A tryptophan, set in a helix among leucines and glutamates, was the landmark of this site on the exodeoxyribonuclease 7 small subunit. The binder was a nanobody, numbered here sequentially along its chain. Every structure and every verdict on binding below came from computation, not experiment.

Target: MPKPSQSSPPASSDPNADVAALGYEEARDELVTVVARLEAGAATLEESLALWERGEALATRCQEWLDGARERLSAVRDTAARTTDTTDDDEEIR

Starting nanobody: QVQLQESGGGLVQPGGSLRLSCIASGRMIEAPMHGWFRQVPGKERTFVSGIATWTYAPYYVNSVKGRFTISRDRAKNTVYLQMNSLKPEDTAVYYCAAREKDAATMYWGQGTQVTVSS

Here is the predicted structure of the unmutated complex.
């Protein structure tokens, strides 16, 4: 059987790739939206599975922020030798 | 072999109740996401209810809120769906579903028939 070649343009980049750039509140707020989409009942099976996958990515991102906050809190307690930190994640692309 | 097994379906009159059970085994015992979907002939499976690690609370499709309750008994590795005030439109095959952390694959049970008929 012949298999048709794929001629569609590539889909946009991985829809979860942008999660790495989200702050805690942004990730949390979108996670709330994911749940609301599931509850509305209009999602197809494929959409429901994608929403669960995005929800896991967003939850992981929230956890990364919480873990970073714990590290900062520990560093504040260990005061003295941490004065050379100058770099934040300074991304201009959105 | 079987990682999710449903039971508890049956025939019930409108307004009646059923409780579905889904026993997890193997890797699904610790899956962070468990839920129920249902399928009416000729249509795709649709979401009914779920519990996920990141929501810590159960959630439901709006058409079943107030009537259905999902719960988890960790000692028995079982997820339940208590279905009250059943309506004919709830008639479907109900599937237990689970997903491992970081896995793309959804695991499904074999399904259990629920029929609501006067």
């Amino acid at each position: 059987m012949p298999k048709p070649s794929q001629s569609s343009p590539p889909a946009s980049s991985d829809p979860n790739a942008d999660v790495a750039a989200l702050g805690y509140e942004e990730a949390r707020d979108e996670l709330v939206t994911v749940v609301a989409r599931l509850e509305a009942g209009a999602a197809t099976l494929e959409e429901s599975l994608a929403l669960w996958e995005r929800g896991e990515a967003l939850a992981t991102r929230c956890q990364e922020w919480l873990d970073g906050a714990r590290e900062r809190l520990s560093a504040v307690r260990d005061t003295a030798a941490r004065t050379t930190d100058t770099t934040d994640d300074d991304e201009e692309i959105r | 072999q079987v990682q999710l097994q449903e039971s508890g379906g049956g025939l019930v009159q409108p307004g009646g109740s059923l409780r579905l059970s889904c026993i997890a085994s193997g890797r699904m015992i610790e899956a962070p996401m468990h839920g129920w979907f249902r399928q009416v002939p000729g249509k795709e499976r649709t979401f009914v209810s779920g519990i996920a690690t990141w929501t810590y609370a159960p959630y439901y499709v709006n058409s079943v809120k107030g009537r259905f309750t999902i719960s988890r008994d960790r000692a028995k590795n079982t997820v339940y769906l208590q279905m009250n005030s059943l309506k004919p439109e709830d008639t479907a095959v109900y599937y237990c579903a689970a997903r491992e952390k970081d896995a793309a694959t959804m695991y499904w049970g074999q399904g259990t028939q629920v029929t609501v008929s006067s």

That tryptophan, the target's Trp52, lay against binder Met33, Phe37 and Met106 and hydrogen-bonded to binder Tyr59. Framework residues covered the target's Leu38, Glu39 and Leu45, while binder Trp54 rested on its Gly55, Glu56 and Ala59. Each variant was built on the best design so far, the reference, and compared with it.

W54A with T55L, both in CDR2, made the binder stickier in the prediction and became the reference. Ala54 gave up the tryptophan's contacts with target Gly55 and Glu56, settling against Ala59 and Thr60. Leu55 reached target Leu31 and Ala59, where threonine had made no lasting contact. Moving the hydrophobic bulk along the loop plausibly suited this nonpolar patch, though the replacements were not tested separately.

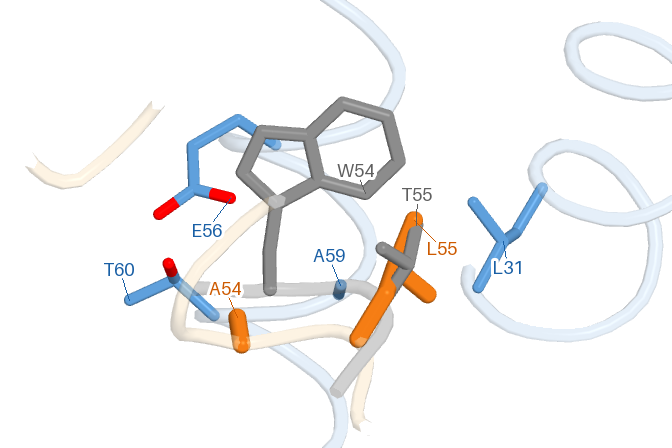
W54A and T55L by target Leu31, Glu56, Ala59 and Thr60, with the old binder laid onto the new pose, old side chains gray, new ones orange and target residues blue. Throughout, dashed lines are the polar contacts of just the one model drawn; the text counts only contacts that most of the models share.

With G35D in CDR1 and Y56W in CDR2, predicted affinity fell far below the reference, and no reliable pose emerged. Binder Gly35 had only grazed target Trp52, and Tyr56 had held no steady contact. The space beside the indole may have had no room for a larger, charged residue.

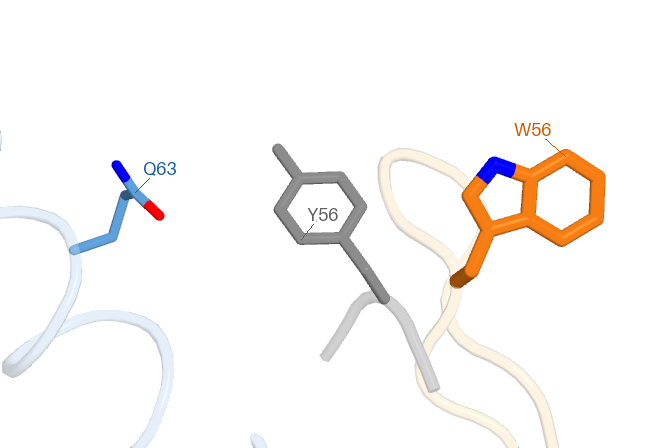
Y56W near target Gln63, with the variant laid onto the earlier design's pose.

The modelled grip of the M33A, T53S variant loosened drastically, again leaving no dependable pose. Binder Met33 in CDR1 had spanned target Trp52, Glu53 and Glu56, and Thr53 had brushed Glu56. Trimming both may have removed too much support from this particular interface.

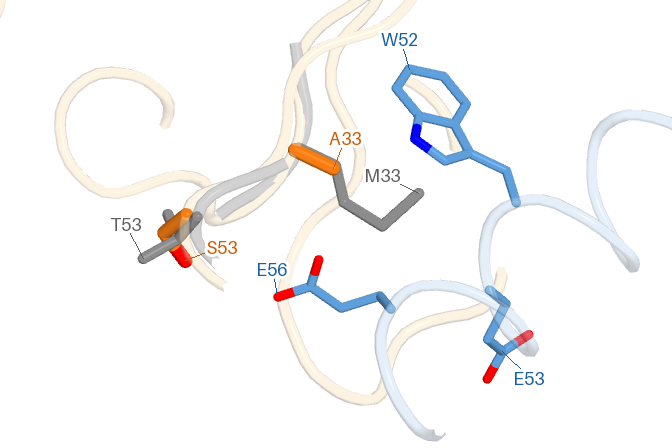
M33A and T53S beside target Trp52, Glu53 and Glu56.

Y56R with R99S left the binder less sticky in the model. Binder position 56 stayed clear of the target, but Arg99 in CDR3 had leaned on target Glu53 and formed a salt bridge with it. Serine was too short to reach, and the lost contact was the likelier cost.

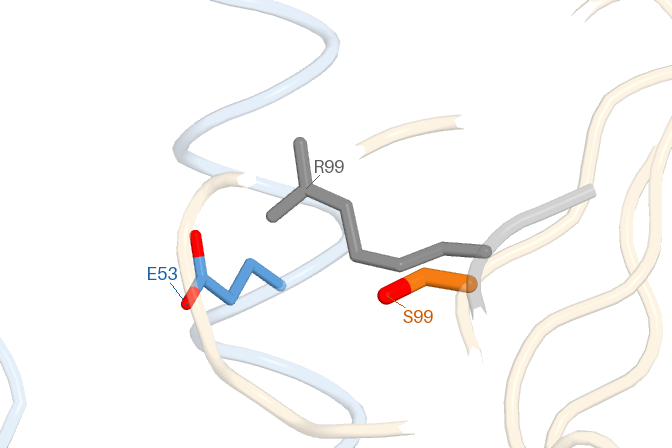
R99S beside target Glu53.

For G35E with Y59M, computed affinity dropped steeply and the binder could not be placed with confidence. Binder Tyr59 in CDR2 had lain on target Val35 and Trp52, and methionine lacked its flat ring. An acid had also replaced Gly35 again, so either change could have been responsible.

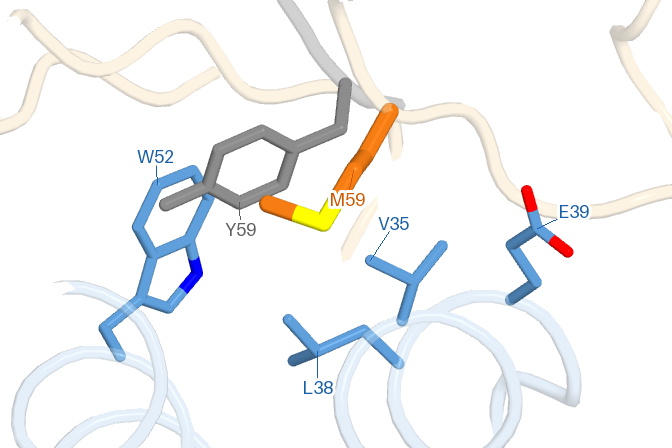
Y59M among target Val35, Leu38, Glu39 and Trp52.

I51P with A54V neither tightened nor loosened the predicted grip, and the reference stayed. Binder Pro51 pressed on target Trp52, which isoleucine had only skimmed, while Val54 moved from target Ala59 and Thr60 to Cys62, Gln63 and Leu66. Binder Thr53 picked up target Ala59, Leu55 traded it for Arg28 and Cys62, and Met106 left target Leu49. The gains and losses apparently balanced.

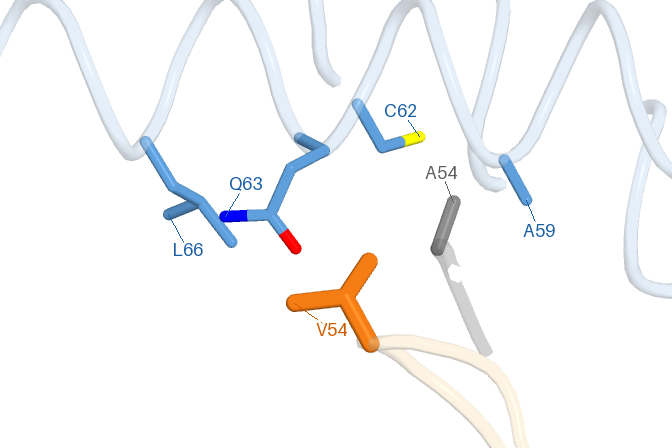
A54V near target Ala59, Cys62, Gln63 and Leu66, with the old binder laid onto the new pose.

I51W with Y56F rendered the binder no more or less sticky in the calculation and was not kept. Binder Trp51 scarcely met target Trp52, and Phe56 was as detached as the tyrosine. Neither new ring found a surface to cover.

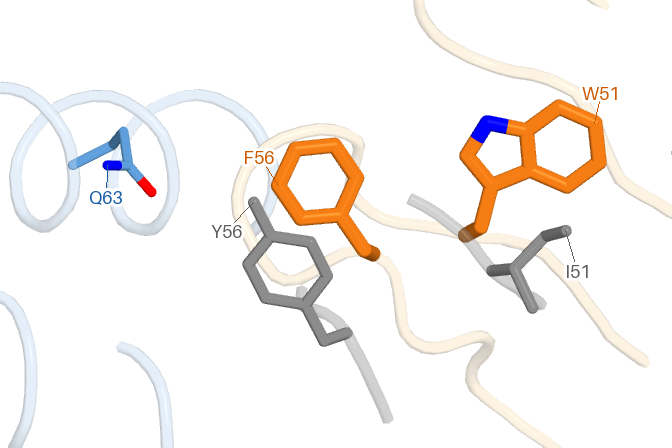
I51W and Y56F, drawn with target Gln63.

With T53M and Y56D, predicted affinity decreased. Binder Met53 lost the threonine's light touch on target Glu56, and Asp56 engaged nothing. The contacts explained little, although added negative charge near an acidic helix could have been unfavorable.

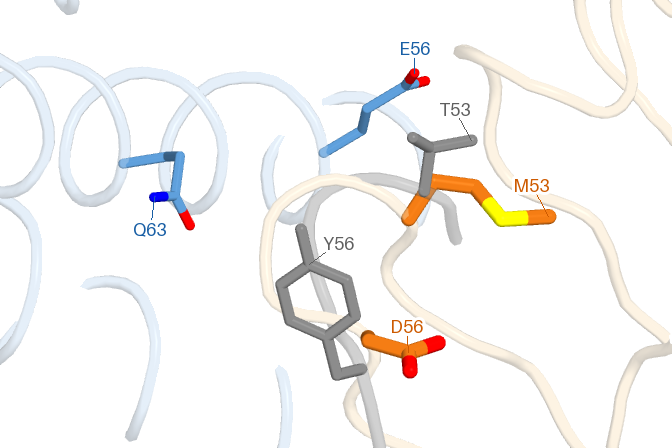
T53M and Y56D near target Glu56 and Gln63.

The computed grip of the G35L, L55R variant loosened severely, with no trustworthy pose. Arginine put a charge where binder Leu55 had covered the nonpolar target residues Leu31 and Ala59. Meanwhile, leucine at binder position 35 had fared like the acids, suggesting a problem of size, though each had come with another replacement.

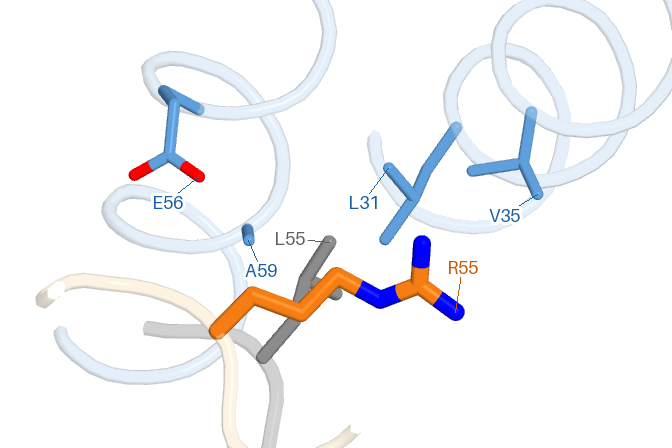
L55R among target Leu31, Val35, Glu56 and Ala59.

H34M in CDR1 with A52F in CDR2 made the binder stickier in the model and was carried forward. Binder Met34, like the histidine, hardly reached target Trp52. Phe52, however, spread across target Leu31, Val35, Gly55, Glu56 and Ala59, where alanine had merely grazed Glu56. The small glycine and alanine probably left a hollow for the ring, lined by the leucine and valine. Binder Thr53 and Leu55 also gained backbone hydrogen bonds to target Glu56 and Gln63, respectively. The contacts pointed to Phe52, without isolating it.

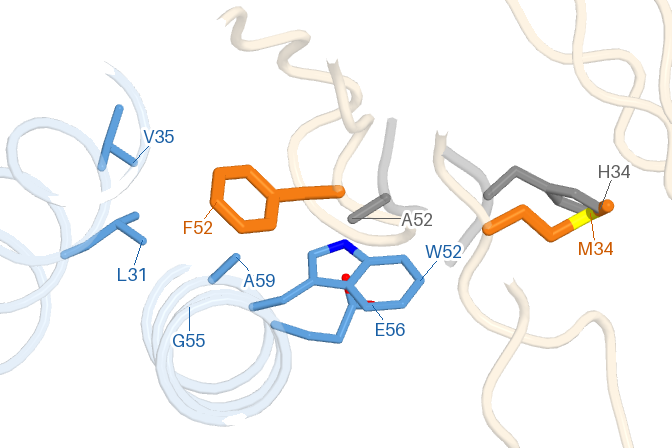
A52F and H34M with target Leu31, Val35, Trp52, Gly55, Glu56 and Ala59.

F52Y with A54L lowered predicted affinity relative to this new reference. Binder Tyr52 lost target Leu31 and Val35, the greasy side of the hollow. Leu54 kept target Thr60 but not Ala59 or Gln63, and binder Thr53 no longer nestled against target Glu56. The bulkier pair seemed to seat the loop less well.

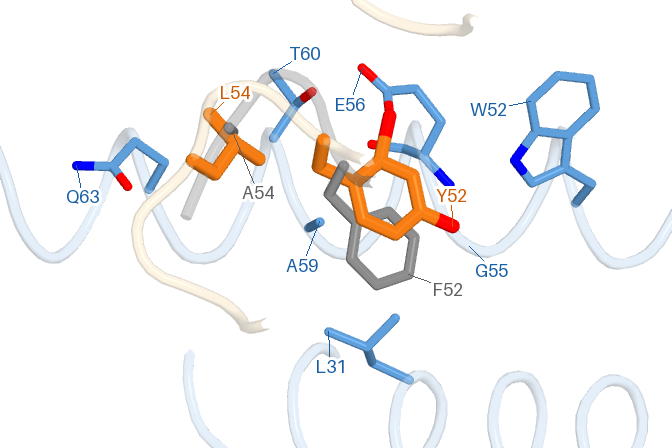
F52Y and A54L with target Leu31, Trp52, Gly55, Glu56, Ala59, Thr60 and Gln63.

Pairing F52Y with A97I in CDR3 loosened the modelled grip. This time the tyrosine kept the phenylalanine's contacts, and Ile97 met target Trp52 as alanine had. Binder Phe37 shifted from target Trp52 to Ser48, and Met106 gained target Glu53. However, binder Ala54 left target Ala59 and Leu55 lost its hydrogen bond to Gln63, hinting that CDR2 had been nudged.

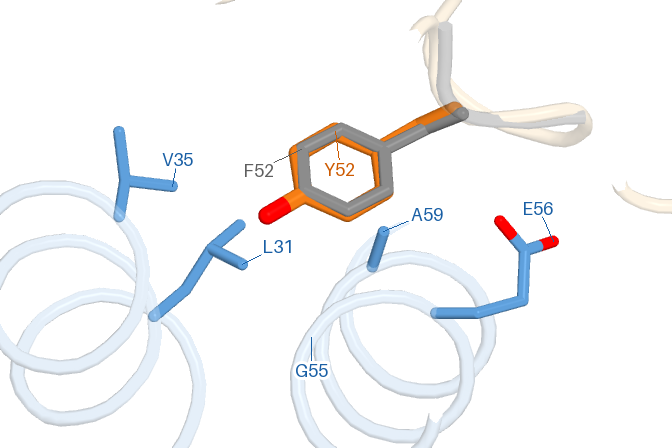
F52Y against target Leu31, Val35, Gly55, Glu56 and Ala59.

M33A with F52S was predicted to make the binder less sticky. Binder Ala33 retained only target Glu56, and Ser52 offered a hydrogen bond to that glutamate in place of the ring's broad packing. Binder Thr53 lost its hold on it too. The new polar contact apparently could not repay the lost surface.

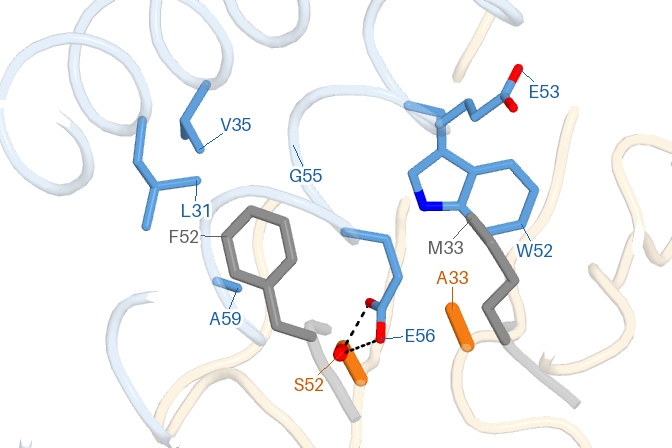
F52S and M33A with target Leu31, Val35, Trp52, Glu53, Gly55, Glu56 and Ala59.

With T53K and A103R, computed affinity roughly matched the reference, which was retained. Binder Lys53 kept the backbone hydrogen bond and packing with target Glu56 but lost the threonine's side-chain bond, while Ala54 added a backbone bond there. Arg103 in CDR3 only brushed target Glu53, on which alanine had rested. Neither positive charge formed a salt bridge.

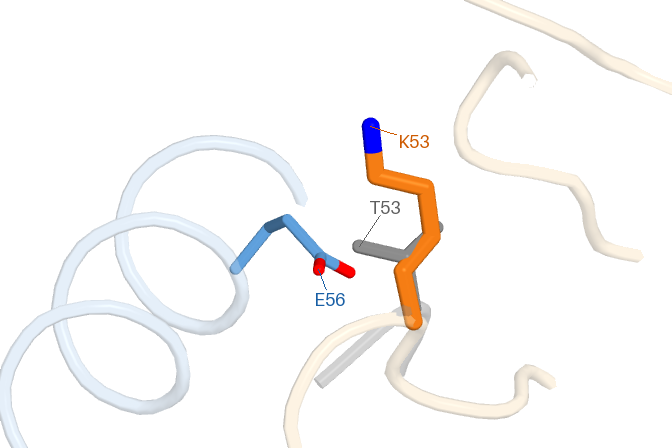
T53K beside target Glu56.

The predicted grip of the F52Y, M106F variant loosened. Both new side chains kept their predecessors' partners, with Phe106 in CDR3 on target Leu49 and Trp52. Yet binder Ala54 again left target Ala59, and Leu55 lost its bond to Gln63. Tyrosine had now fallen short in different pairings, suggesting that its hydroxyl suited the hollow poorly.

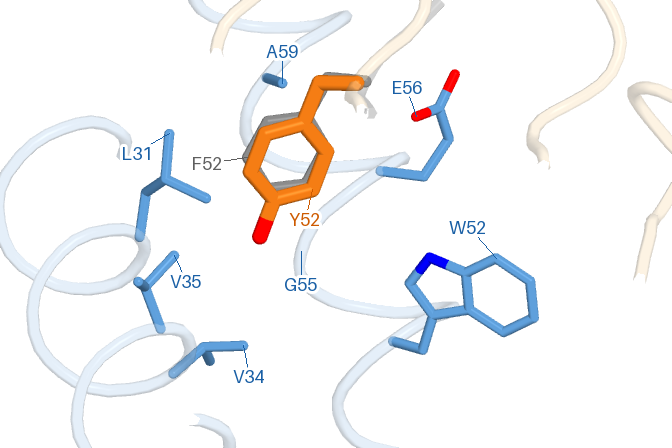
F52Y with target Leu31, Val34, Val35, Trp52, Gly55, Glu56 and Ala59.

F52H with D102R rendered the binder far less sticky in the model. The smaller, more polar His52 reached only target Glu56 and Ala59, and binder Thr53 came away from that glutamate. Arg102 in CDR3, like the aspartate, made no stable contact. Binder Arg99 gained a salt bridge to target Glu56, which evidently did not compensate.

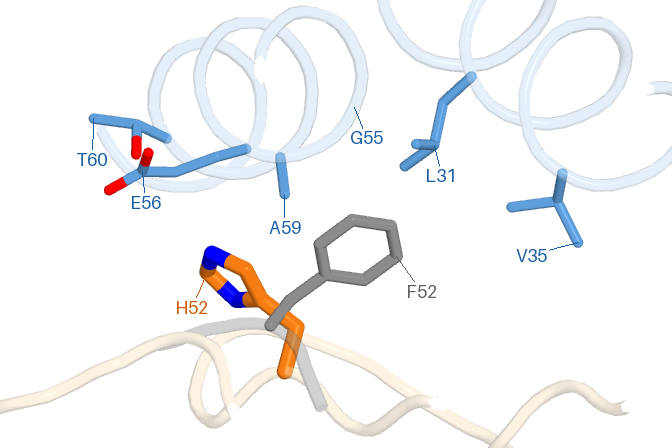
F52H with target Leu31, Val35, Gly55, Glu56, Ala59 and Thr60.

For F52N with A103T, predicted affinity decreased. Binder Asn52 touched and hydrogen-bonded to target Glu56 but left the rest of the hollow uncovered, and Thr103 lost target Glu53. Binder Leu55 also released target Gln63, and Tyr59 lost its hydrogen bond to target Trp52. Polar contact again seemed a poor substitute for the phenyl ring.

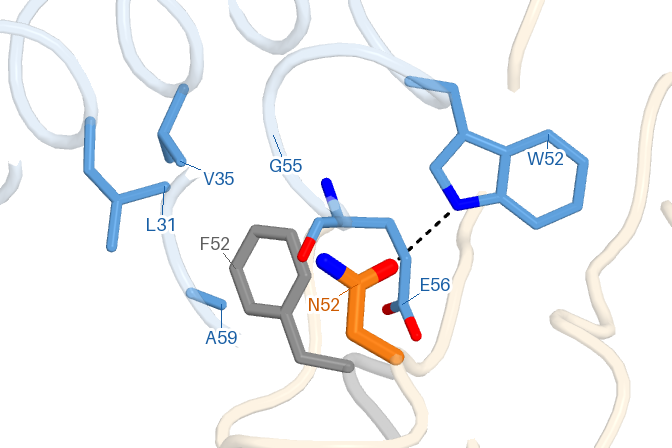
F52N with target Leu31, Val35, Trp52, Gly55, Glu56 and Ala59.

M33A with A103S left the modelled grip about the same and was not adopted. Binder Ala33 still met target Trp52 and Glu56, though neither new residue held Glu53. Binder Thr53 and Tyr59 lost some packing, and Leu55 its bond to target Gln63. Met33 therefore looked dispensable with Phe52 present, implying that its earlier removals had depended on their partners or background.

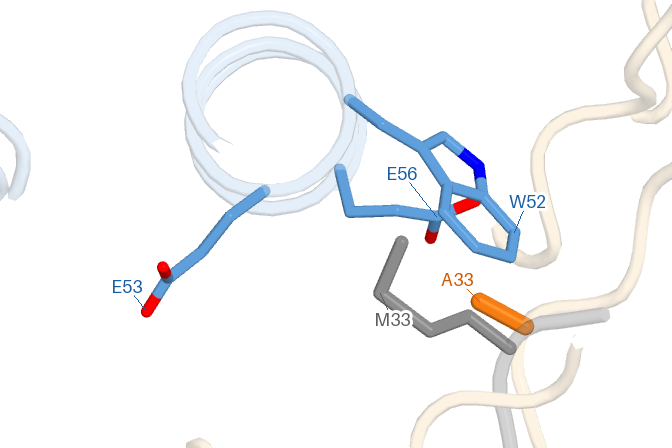
M33A beside target Trp52, Glu53 and Glu56.

R99Y with M106I, both in CDR3, made the binder stickier in the prediction and was kept. Binder Tyr99 surrendered the salt bridge but lay across target Glu53 and Glu56, presumably along their hydrocarbon stems. Ile106 kept target Leu49 and exchanged Trp52 for Glu53, while binder Leu55 let go of target Gln63. Given the earlier result with serine, covering the glutamates may have mattered more than pairing charges, though Ile106 could have shared the credit.

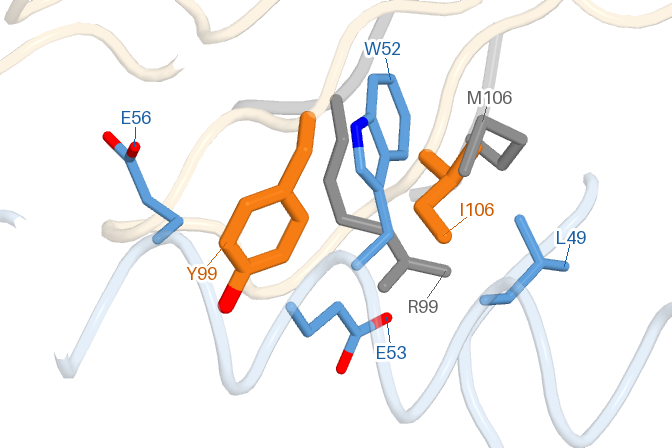
M106I and R99Y with target Leu49, Trp52, Glu53 and Glu56.

That variant was the best overall, carrying H34M, A52F, W54A, T55L, R99Y and M106I. It had a confidently modelled interface and was predicted to bind far better than the starting nanobody.

Final design: QVQLQESGGGLVQPGGSLRLSCIASGRMIEAPMMGWFRQVPGKERTFVSGIFTALYAPYYVNSVKGRFTISRDRAKNTVYLQMNSLKPEDTAVYYCAAYEKDAATIYWGQGTQVTVSS

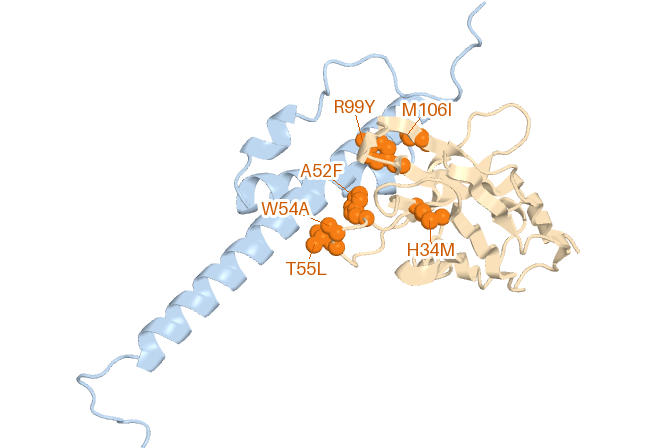
The whole final complex, with the target pale blue, the binder pale orange and side chains that differ from the start as orange spheres.

For this target, the predictions favored broad hydrophobic and aromatic cover. The hollow formed by target Leu31, Val35, Gly55 and Ala59 was best served by phenylalanine at binder position 52, followed along the loop by a small residue at 54 and leucine at 55. Target Trp52 was enclosed by binder Met33, Phe37, Tyr59 and Ala97, with the tyrosine supplying a hydrogen bond. The target's Glu53 and Glu56 accepted packing from binder Tyr99 and Ile106, with Thr53 hydrogen-bonding to Glu56. The unvaried framework completed the interface: binder Phe37, Phe47 and Trp108 covered the target's leucines, and Asn62 and Lys65 held its Glu39.

The predictions argued against enlarging binder Gly35, making position 52 polar, even with tyrosine, or leaving position 99 too short to reach the helix, although all this rested on paired replacements. Changes at binder position 56 found no contacts, and adding positive charge brought no predicted gain, acidic though the target was.